The target was a plasmid stabilization system family protein from Chlamydiia.

Target sequence: MIYAIEITDKVAKKLLKFPKKDKERIVRTIDSLSESPRPQGVRKLRGIDKLTLLRIRVGKYRIVYTIQDDLLLVLIIDVDHRKDIYSEY

Starting nanobody, numbered sequentially along the chain: QVQLVETGGGLVQAGGSLRLSCATSGFTFSDNSLGWYRQAPGKERELVASISDDGYTNYADSVKGRFTISRDNAKNTISLEMNSLKPDDTAVYYCNIIFGRFLILSNWGQGTQVTVSS

Computed backbone of the complex, before any changes:
């Protein structure tokens, strides 16, 4: 019932650039996936082959991840601030 | 680039002391918790000491009272002072960023070998 949670180097680099308070909020939400990998409000995204991608939101951020239930593993695929790309307008 | 470079390992006799250092770059050091891990041959990597961004420390029971973790925000380094070393402390020692309780970061440095002879 407790899932291990892993992040990639890409995700770690992104987390380390976010403001400290936002990073802490995102990390608390990621940690909670260990006991509840499919929380209320989770959205299923388009899958690639047999890989199902899930998305949750933390404020203005989104967390994309996948679950390997047979390994009790959550893999964090991406974390983004939704509006950073469009802030120049 | 996040970089973590461990130094200070070596061969030491039981009862001896070593001080490990971890130089970091590529992230805001003062905002993050960090820790020292070790991995002996044939064993899983284990956390031996951690220090939070505001200076709170924790230690594995096997090293408590013998090891002291510290951080220097001006130099972006953490250190591990190891006293009263035992042969069981023989391992490769690594430093890494600690994000959360369950979150495992896959970005490890090469580590530094500590060998304690009897």

All structures and binding effects described here were predicted computationally, and none was measured experimentally.

## Variant 1

The binder edits Phe27Leu in CDR1 and Gly100Phe in CDR3 sharply decreased predicted affinity relative to the starting design, which remained the incumbent. Phe27 had packed against target Leu16, while Gly100 had only grazed target Val27 and Asp31. The variant could not be placed confidently. A bulky ring replacing glycine may have restricted the loop, but the two edits could not be separated.

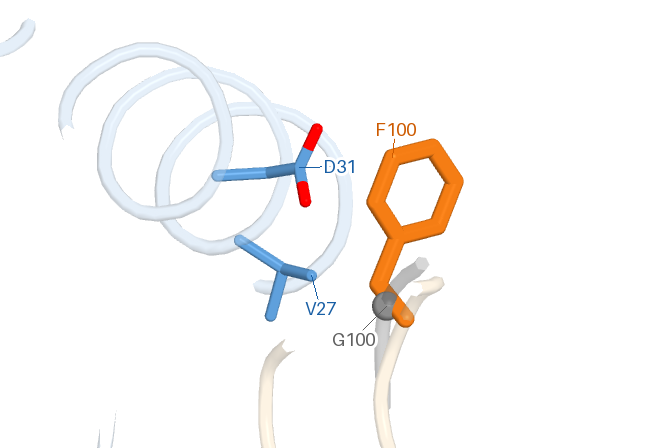
Gly100Phe near target Val27 and Asp31, with the old side chain gray, the new one orange and target residues blue. Dashes in these pictures mark polar contacts in a single prediction; the text counts only contacts that most of the models share.

## Variant 2

With Asp31Leu and Gly100Asp, predicted affinity decreased steeply. The binder's Asp31, in CDR1, had rested against target Lys20 and hydrogen-bonded through its backbone to target Lys23. No reliable binding mode emerged. The pair removed a negative charge near two lysines and added one near the target's own Asp31, either of which could have been unfavorable.

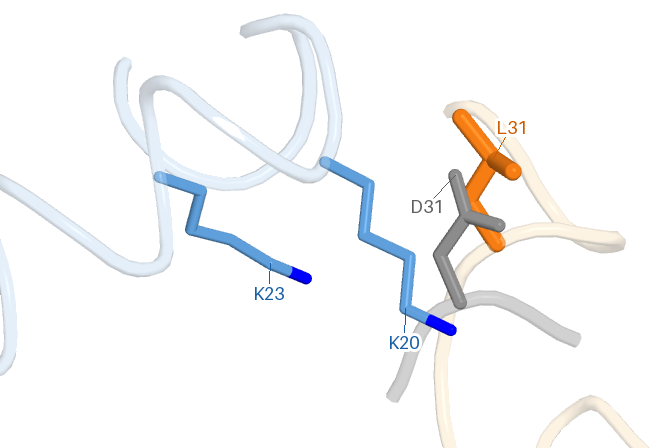
Asp31Leu with target Lys20 and Lys23.

## Variant 3

Gly100Lys and Phe102Pro together caused a large decrease in predicted affinity. The binder's Phe102 had contacted target Ile2, Ile5, Asp31 and Ser34, and formed a backbone hydrogen bond to that aspartate. The variant's position on the target was uncertain. Proline lacks a backbone NH and glycine is unusually flexible, so both edits may have disturbed the shape of CDR3.

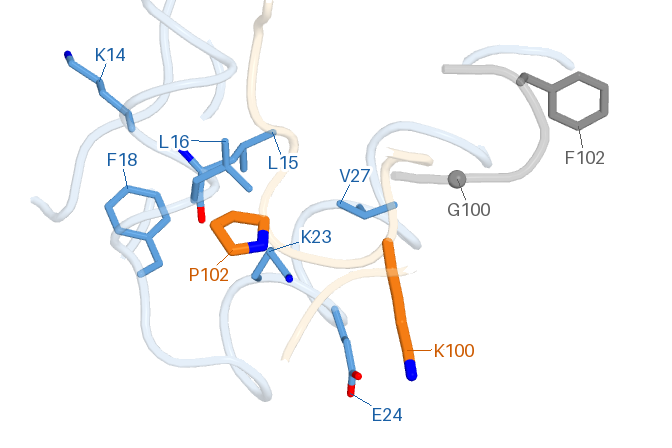
Phe102Pro and Gly100Lys laid onto the earlier design's pose, with target residues including Leu15, Leu16, Lys23 and Val27.

## Variant 4

Phe102Asp alone decreased predicted affinity. It replaced the ring that had covered target Ile2 and Ile5 with a short, charged group, and the model found no dependable pose. A carboxylate was probably ill suited to a partly nonpolar site that already contained target Asp31.

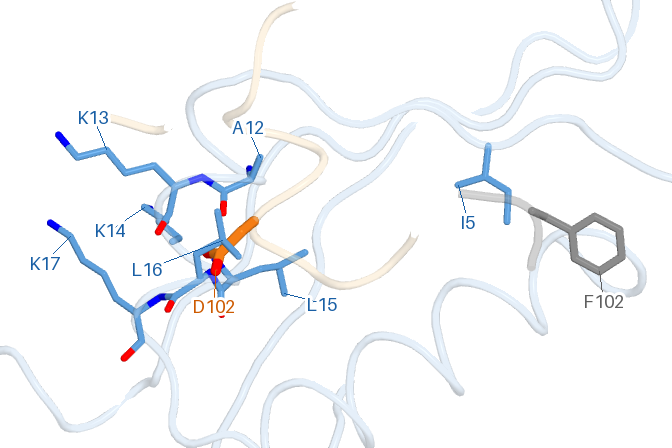
Phe102Asp laid onto the earlier design's pose, with target residues including Ile5, Ala12, Leu15 and Leu16.

## Variant 5

The adjacent CDR1 edits Asp31Tyr and Asn32Phe greatly decreased predicted affinity. The original binder residues had both hydrogen-bonded to target Lys23, Asp31 through its backbone. New contacts could not be assigned with confidence, but two large aromatics plausibly fitted this lysine-rich surface less well than small polar side chains.

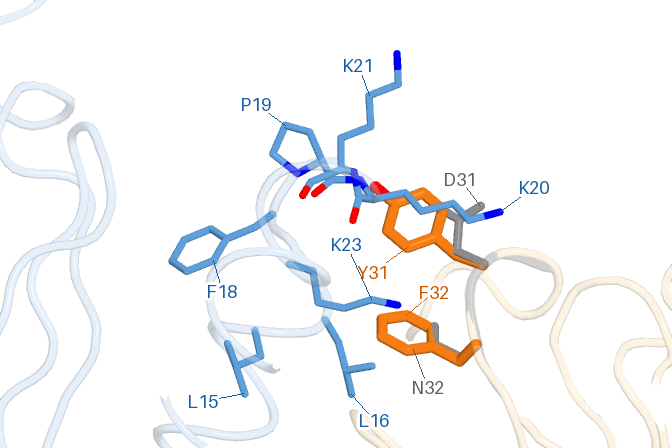
Asn32Phe and Asp31Tyr laid onto the earlier design's pose, with target residues including Leu16, Lys20 and Lys23.

## Variant 6

Combining Asp53Glu in CDR2 with Phe102Val left predicted affinity essentially unchanged, and the incumbent was retained. The binder's Asp53 had formed a salt bridge with target Lys20 while lying near the like-charged target Glu24; the longer Glu53 made no persistent contact. Val102 kept the packing against target Ile5 and Asp31 and the backbone hydrogen bond, but no longer reached Ile2 or Ser34. These losses were either inexpensive or offset, perhaps by reduced repulsion from Glu24.

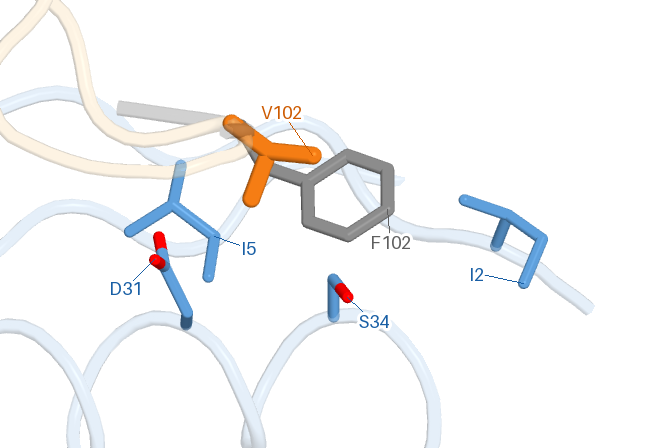
Phe102Val with target Ile2, Ile5, Asp31 and Ser34.

## Variant 7

Ile98Val and Arg101Lys, both in CDR3, increased predicted affinity, and this variant became the incumbent. Neither residue at binder position 98 contacted the target consistently, and Lys101 kept arginine's backbone hydrogen bond to target Asp31. Nearby, the binder's Phe99 gained packing against target Lys23 and its Leu103 against target Asp31, while its Ser106 shifted a hydrogen bond from the backbone of target Ile7 to that of Asp9. The benefit may have come from a resettling of the loop, although the edited residues' own contacts did not explain it.

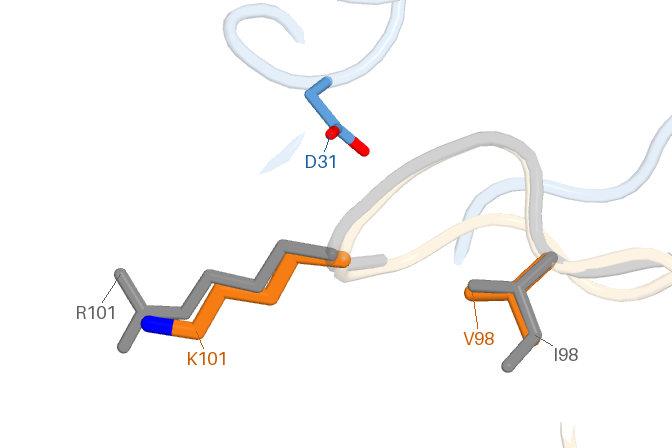
Arg101Lys and Ile98Val with target Asp31.

## Variant 8

Predicted affinity decreased markedly with Phe27Asp. The binder's Phe27 had packed against target Leu16, whereas aspartate made no stable contact, and the binder's Asp31 also lost its packing against target Lys20. The ring probably both covered a hydrophobic side chain and helped position CDR1, roles that a small charged residue could not fill.

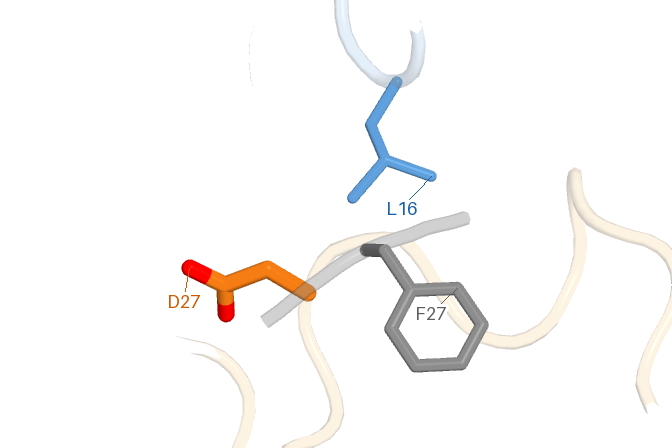
Phe27Asp with target Leu16.

## Variant 9

Tyr56Ser in CDR2 and Ser106Thr in CDR3 increased predicted affinity, and both were carried forward in the new incumbent. Binder position 56 had no lasting target contact before or after. Ser106 had hydrogen-bonded to the backbone of target Asp9; Thr106 instead packed against target Glu6 and bonded to the Ile7 backbone through both its backbone and its side chain. The binder's Phe99 lost contact with target Lys23. Threonine favors extended conformations and may have improved pairing with the target strand, though its effect was not isolated.

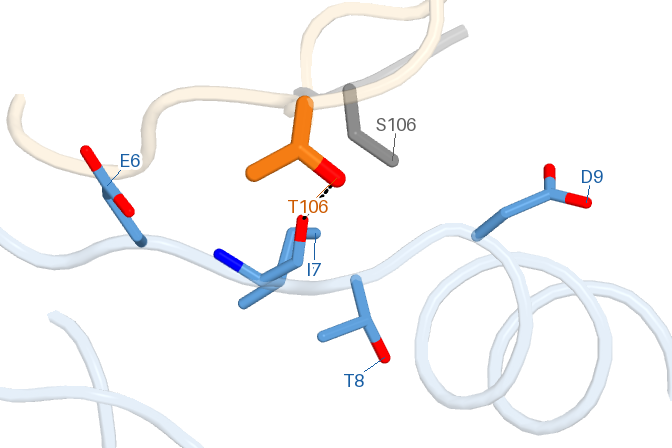
Ser106Thr with target Glu6, Ile7, Thr8 and Asp9.

## Variant 10

Asn107Ser decreased predicted affinity. In the incumbent, this CDR3 asparagine both hydrogen-bonded to and packed against target Asp9. Serine preserved the bond but not the packing, and the binder's Thr106 lost its side-chain bond to the backbone of target Ile7. The larger amide appeared to support this end of the loop better.

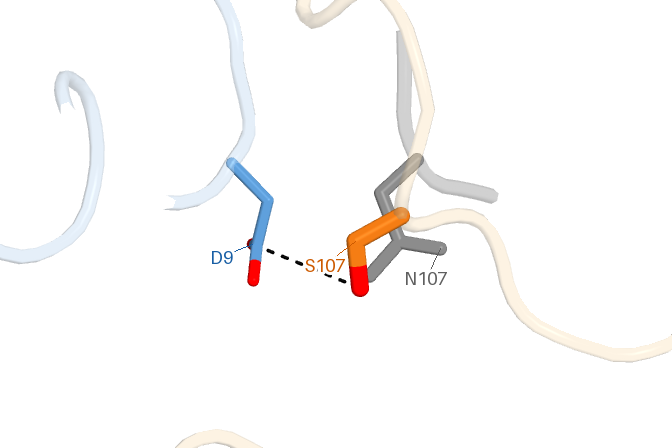
Asn107Ser with target Asp9.

## Variant 11

A decrease in predicted affinity followed Asp53Asn. The neutral amide made only marginal contact with target Lys20, where aspartate had formed a salt bridge. Negative charge therefore seemed useful here despite the nearby target Glu24. Glutamate had been tolerated without that bridge in variant 6, albeit alongside another edit, so charge may have mattered more than the exact pairing.

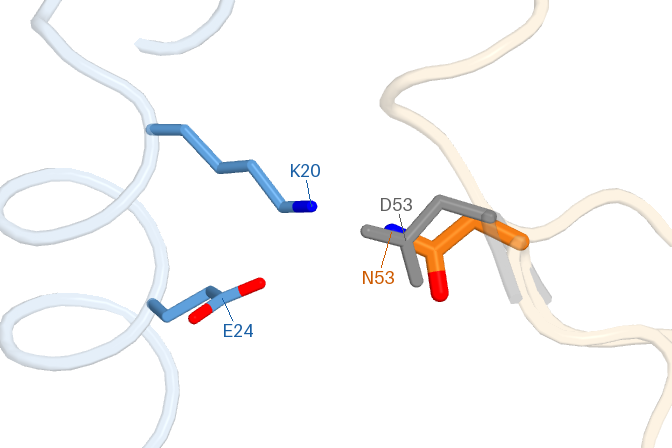
Asp53Asn with target Lys20 and Glu24.

## Variant 12

Phe27Tyr with Asp53Gln decreased predicted affinity substantially. Tyr27 still packed against target Leu16 and added a hydrogen bond to target Asp9, while Gln53 gave up the salt bridge and scarcely reached target Lys20. The binder's Ile104 gained packing against target Glu6, but hydrogen bonds were lost from binder Asp31, Phe102 and Asn107 to target Lys23, Ile5 and Asp9, respectively. The new hydroxyl may have shifted the binder, compounding the loss of charge at position 53.

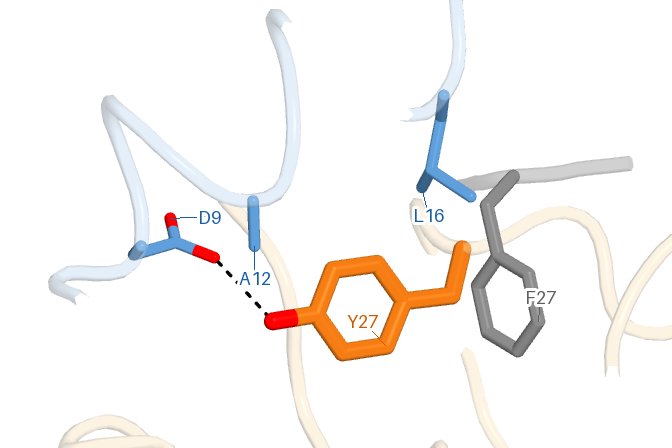
Phe27Tyr with target Asp9, Ala12 and Leu16, the old binder laid onto the new pose.

## Variant 13

Phe102His had no appreciable effect on predicted affinity and was not adopted. Histidine kept the backbone hydrogen bonds to target Ile5 and Asp31. It lost the packing against target Ile2 but added side-chain hydrogen bonds to target Asp31 and Ser34, while the binder's Thr106 lost its side-chain bond to the target Ile7 backbone. Polar contacts apparently compensated for nonpolar ones at this mixed site.

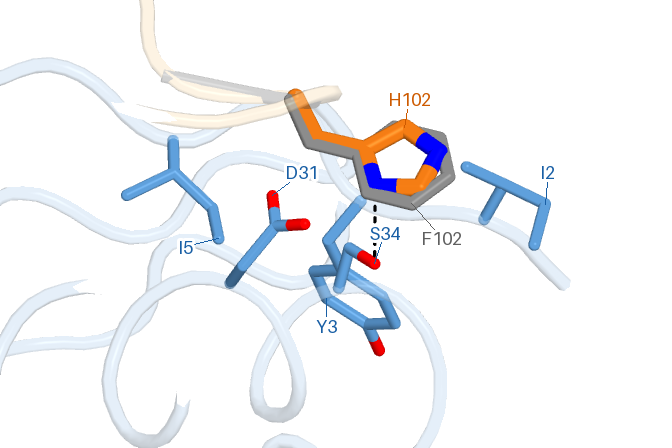
Phe102His with target Ile2, Tyr3, Ile5, Asp31 and Ser34.

## Variant 14

Phe27Trp produced a large decrease in predicted affinity. Despite its size, tryptophan only brushed target Leu16. The binder's Asp31 lost its packing against target Lys20, and its Phe102 lost the backbone bond to target Ile5. Together with Phe27Asp, this suggested that the position required a close steric fit as well as hydrophobicity.

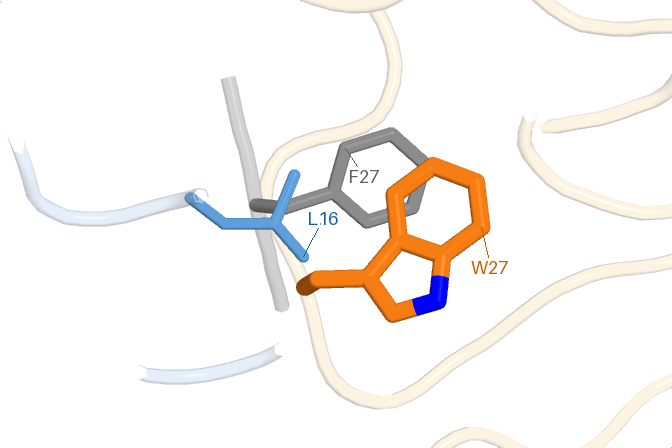
Phe27Trp with target Leu16.

## Variant 15

When Asp31Ser was paired with Phe102Leu, predicted affinity decreased sharply. The binder's Ser31 retained the backbone bond to target Lys23 but no longer packed against Lys20. Leu102 lost both backbone hydrogen bonds and only lightly contacted target Ile5 and Asp31. The binder's Thr106 and Asn107 also lost contacts along target Glu6 to Asp9. Since valine and histidine had been tolerated at position 102, loss of the phenyl ring alone was an unlikely explanation; the CDR1 edit or leucine's shape may have contributed.

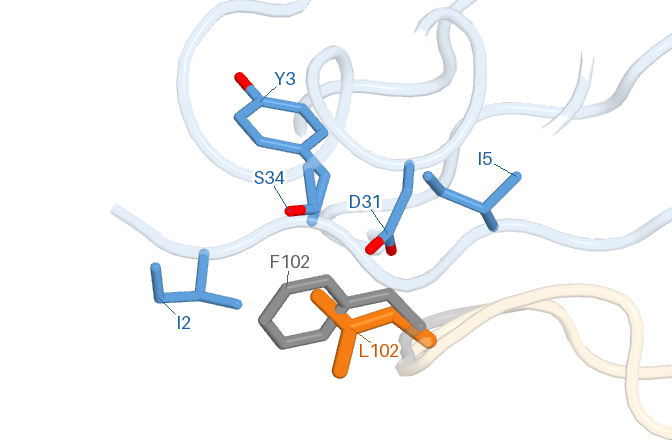
Phe102Leu with target Ile2, Tyr3, Ile5, Asp31 and Ser34.

## Variant 16

Leu103Ile increased predicted affinity and gave a new incumbent. Isoleucine kept this CDR3 position's packing against target Ile5, Ile7 and Ile30 and dropped its contact with target Asp31. The binder's Thr106 gained a hydrogen bond to the backbone of target Asp9. The β-branched side chain may have favored the loop's extended conformation while confining its packing to nonpolar partners.

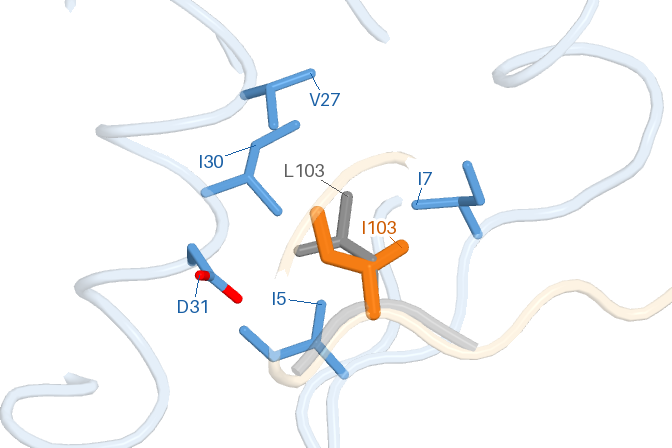
Leu103Ile with target Ile5, Ile7, Val27, Ile30 and Asp31.

## Variant 17

Predicted affinity decreased with Phe99Trp. The binder's Phe99 had sat among target Ile7, Ala12, Leu15, Leu16 and Val27. Tryptophan kept these contacts and reached target Lys23, and the binder's Ile104 gained contact with target Ala4. However, binder Ile104 lost its backbone bond to target Ile7, Leu105 its packing there, and Thr106 its bond to the target Asp9 backbone. The larger ring probably pushed CDR3 away from the target strand.

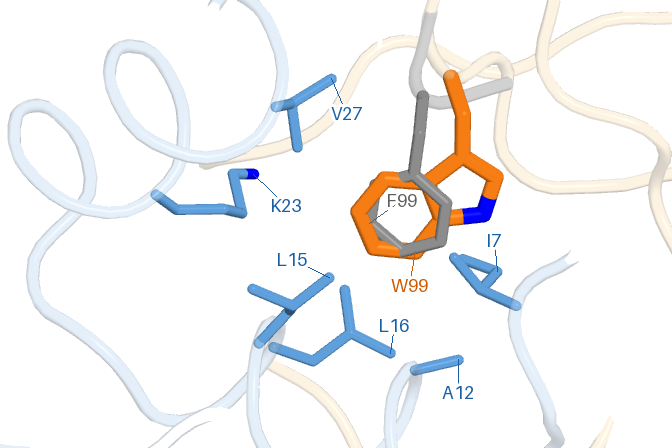
Phe99Trp with target Ile7, Ala12, Leu15, Leu16, Lys23 and Val27.

## Variant 18

Asp53Thr and Gly100Arg decreased predicted affinity by a wide margin. They removed the carboxylate that had paired with target Lys20 and introduced a long side chain where glycine had lain near target Val27 and Asp31. No trustworthy pose was obtained, as with every other replacement of Gly100. This suggested a need for glycine's small size or flexibility, although it was never replaced on its own.

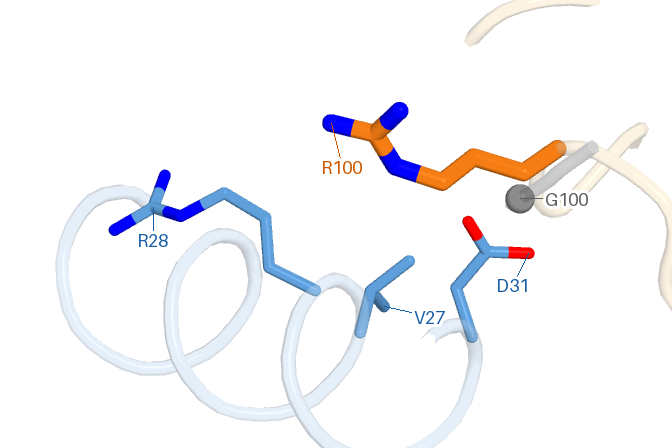
Gly100Arg with target Val27, Arg28 and Asp31.

## Variant 19

Asp31Thr with Ile103Glu led to a pronounced decrease in predicted affinity. The binder's Thr31 kept the backbone bond to target Lys23 but lost the packing against Lys20. Glu103 no longer packed against target Ile5, Ile7 and Ile30, forming backbone hydrogen bonds to Ile5 and Ile7 instead. The binder's Phe102 lost its backbone bonds and moved from target Ile2 toward Ile7 and Leu15. CDR3 seemed to have slipped along the strand, perhaps to avoid burying a charge, though the CDR1 edit may also have been costly.

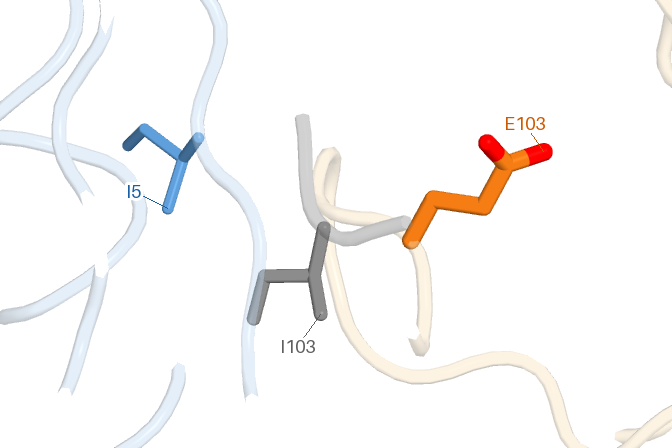
Ile103Glu with target Ile5, the old binder laid onto the new pose.

## Final design and target preferences

The best design was variant 16, which carried Tyr56Ser, Ile98Val, Arg101Lys, Leu103Ile and Ser106Thr. Its interface was modelled with confidence, and its predicted affinity was far higher than that of the starting design.

Final sequence: QVQLVETGGGLVQAGGSLRLSCATSGFTFSDNSLGWYRQAPGKERELVASISDDGSTNYADSVKGRFTISRDNAKNTISLEMNSLKPDDTAVYYCNIVFGKFIILTNWGQGTQVTVSS

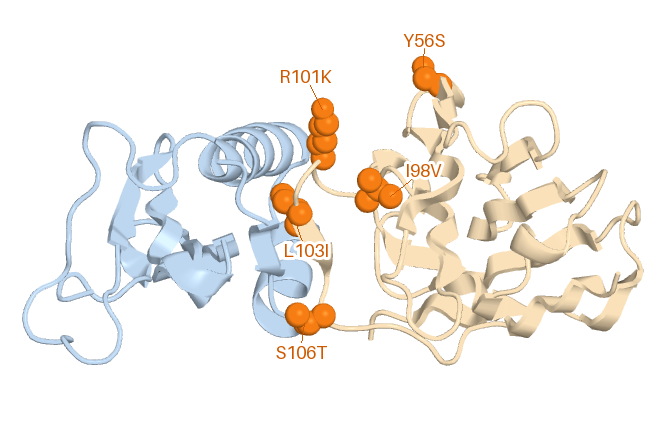
The final complex, with the target pale blue, the binder pale orange and side chains that differ from the start as orange spheres.

The predictions favored a CDR3 that paired with the target strand at Ile5 and Ile7 through the backbones of binder residues 102, 104 and 106. Phenylalanine at binder position 99 and isoleucine at 103 filled the hydrophobic surface between that strand and the adjacent helices. Threonine at 106 and asparagine at 107 suited the stretch from target Glu6 to Asp9. Position 102 was more permissive, accepting phenylalanine, histidine or, in a paired edit, valine.

Outside CDR3, the predictions favored phenylalanine at binder position 27 against target Leu16 and a negative charge at 53 near target Lys20. Paired edits also supported keeping binder Asp31 and Asn32 beside target Lys23, and glycine at 100. They argued against enlarging the rings at 27 or 99, placing acidic residues at 27, 102 or probably 103, and adding side-chain contacts at the expense of backbone pairing.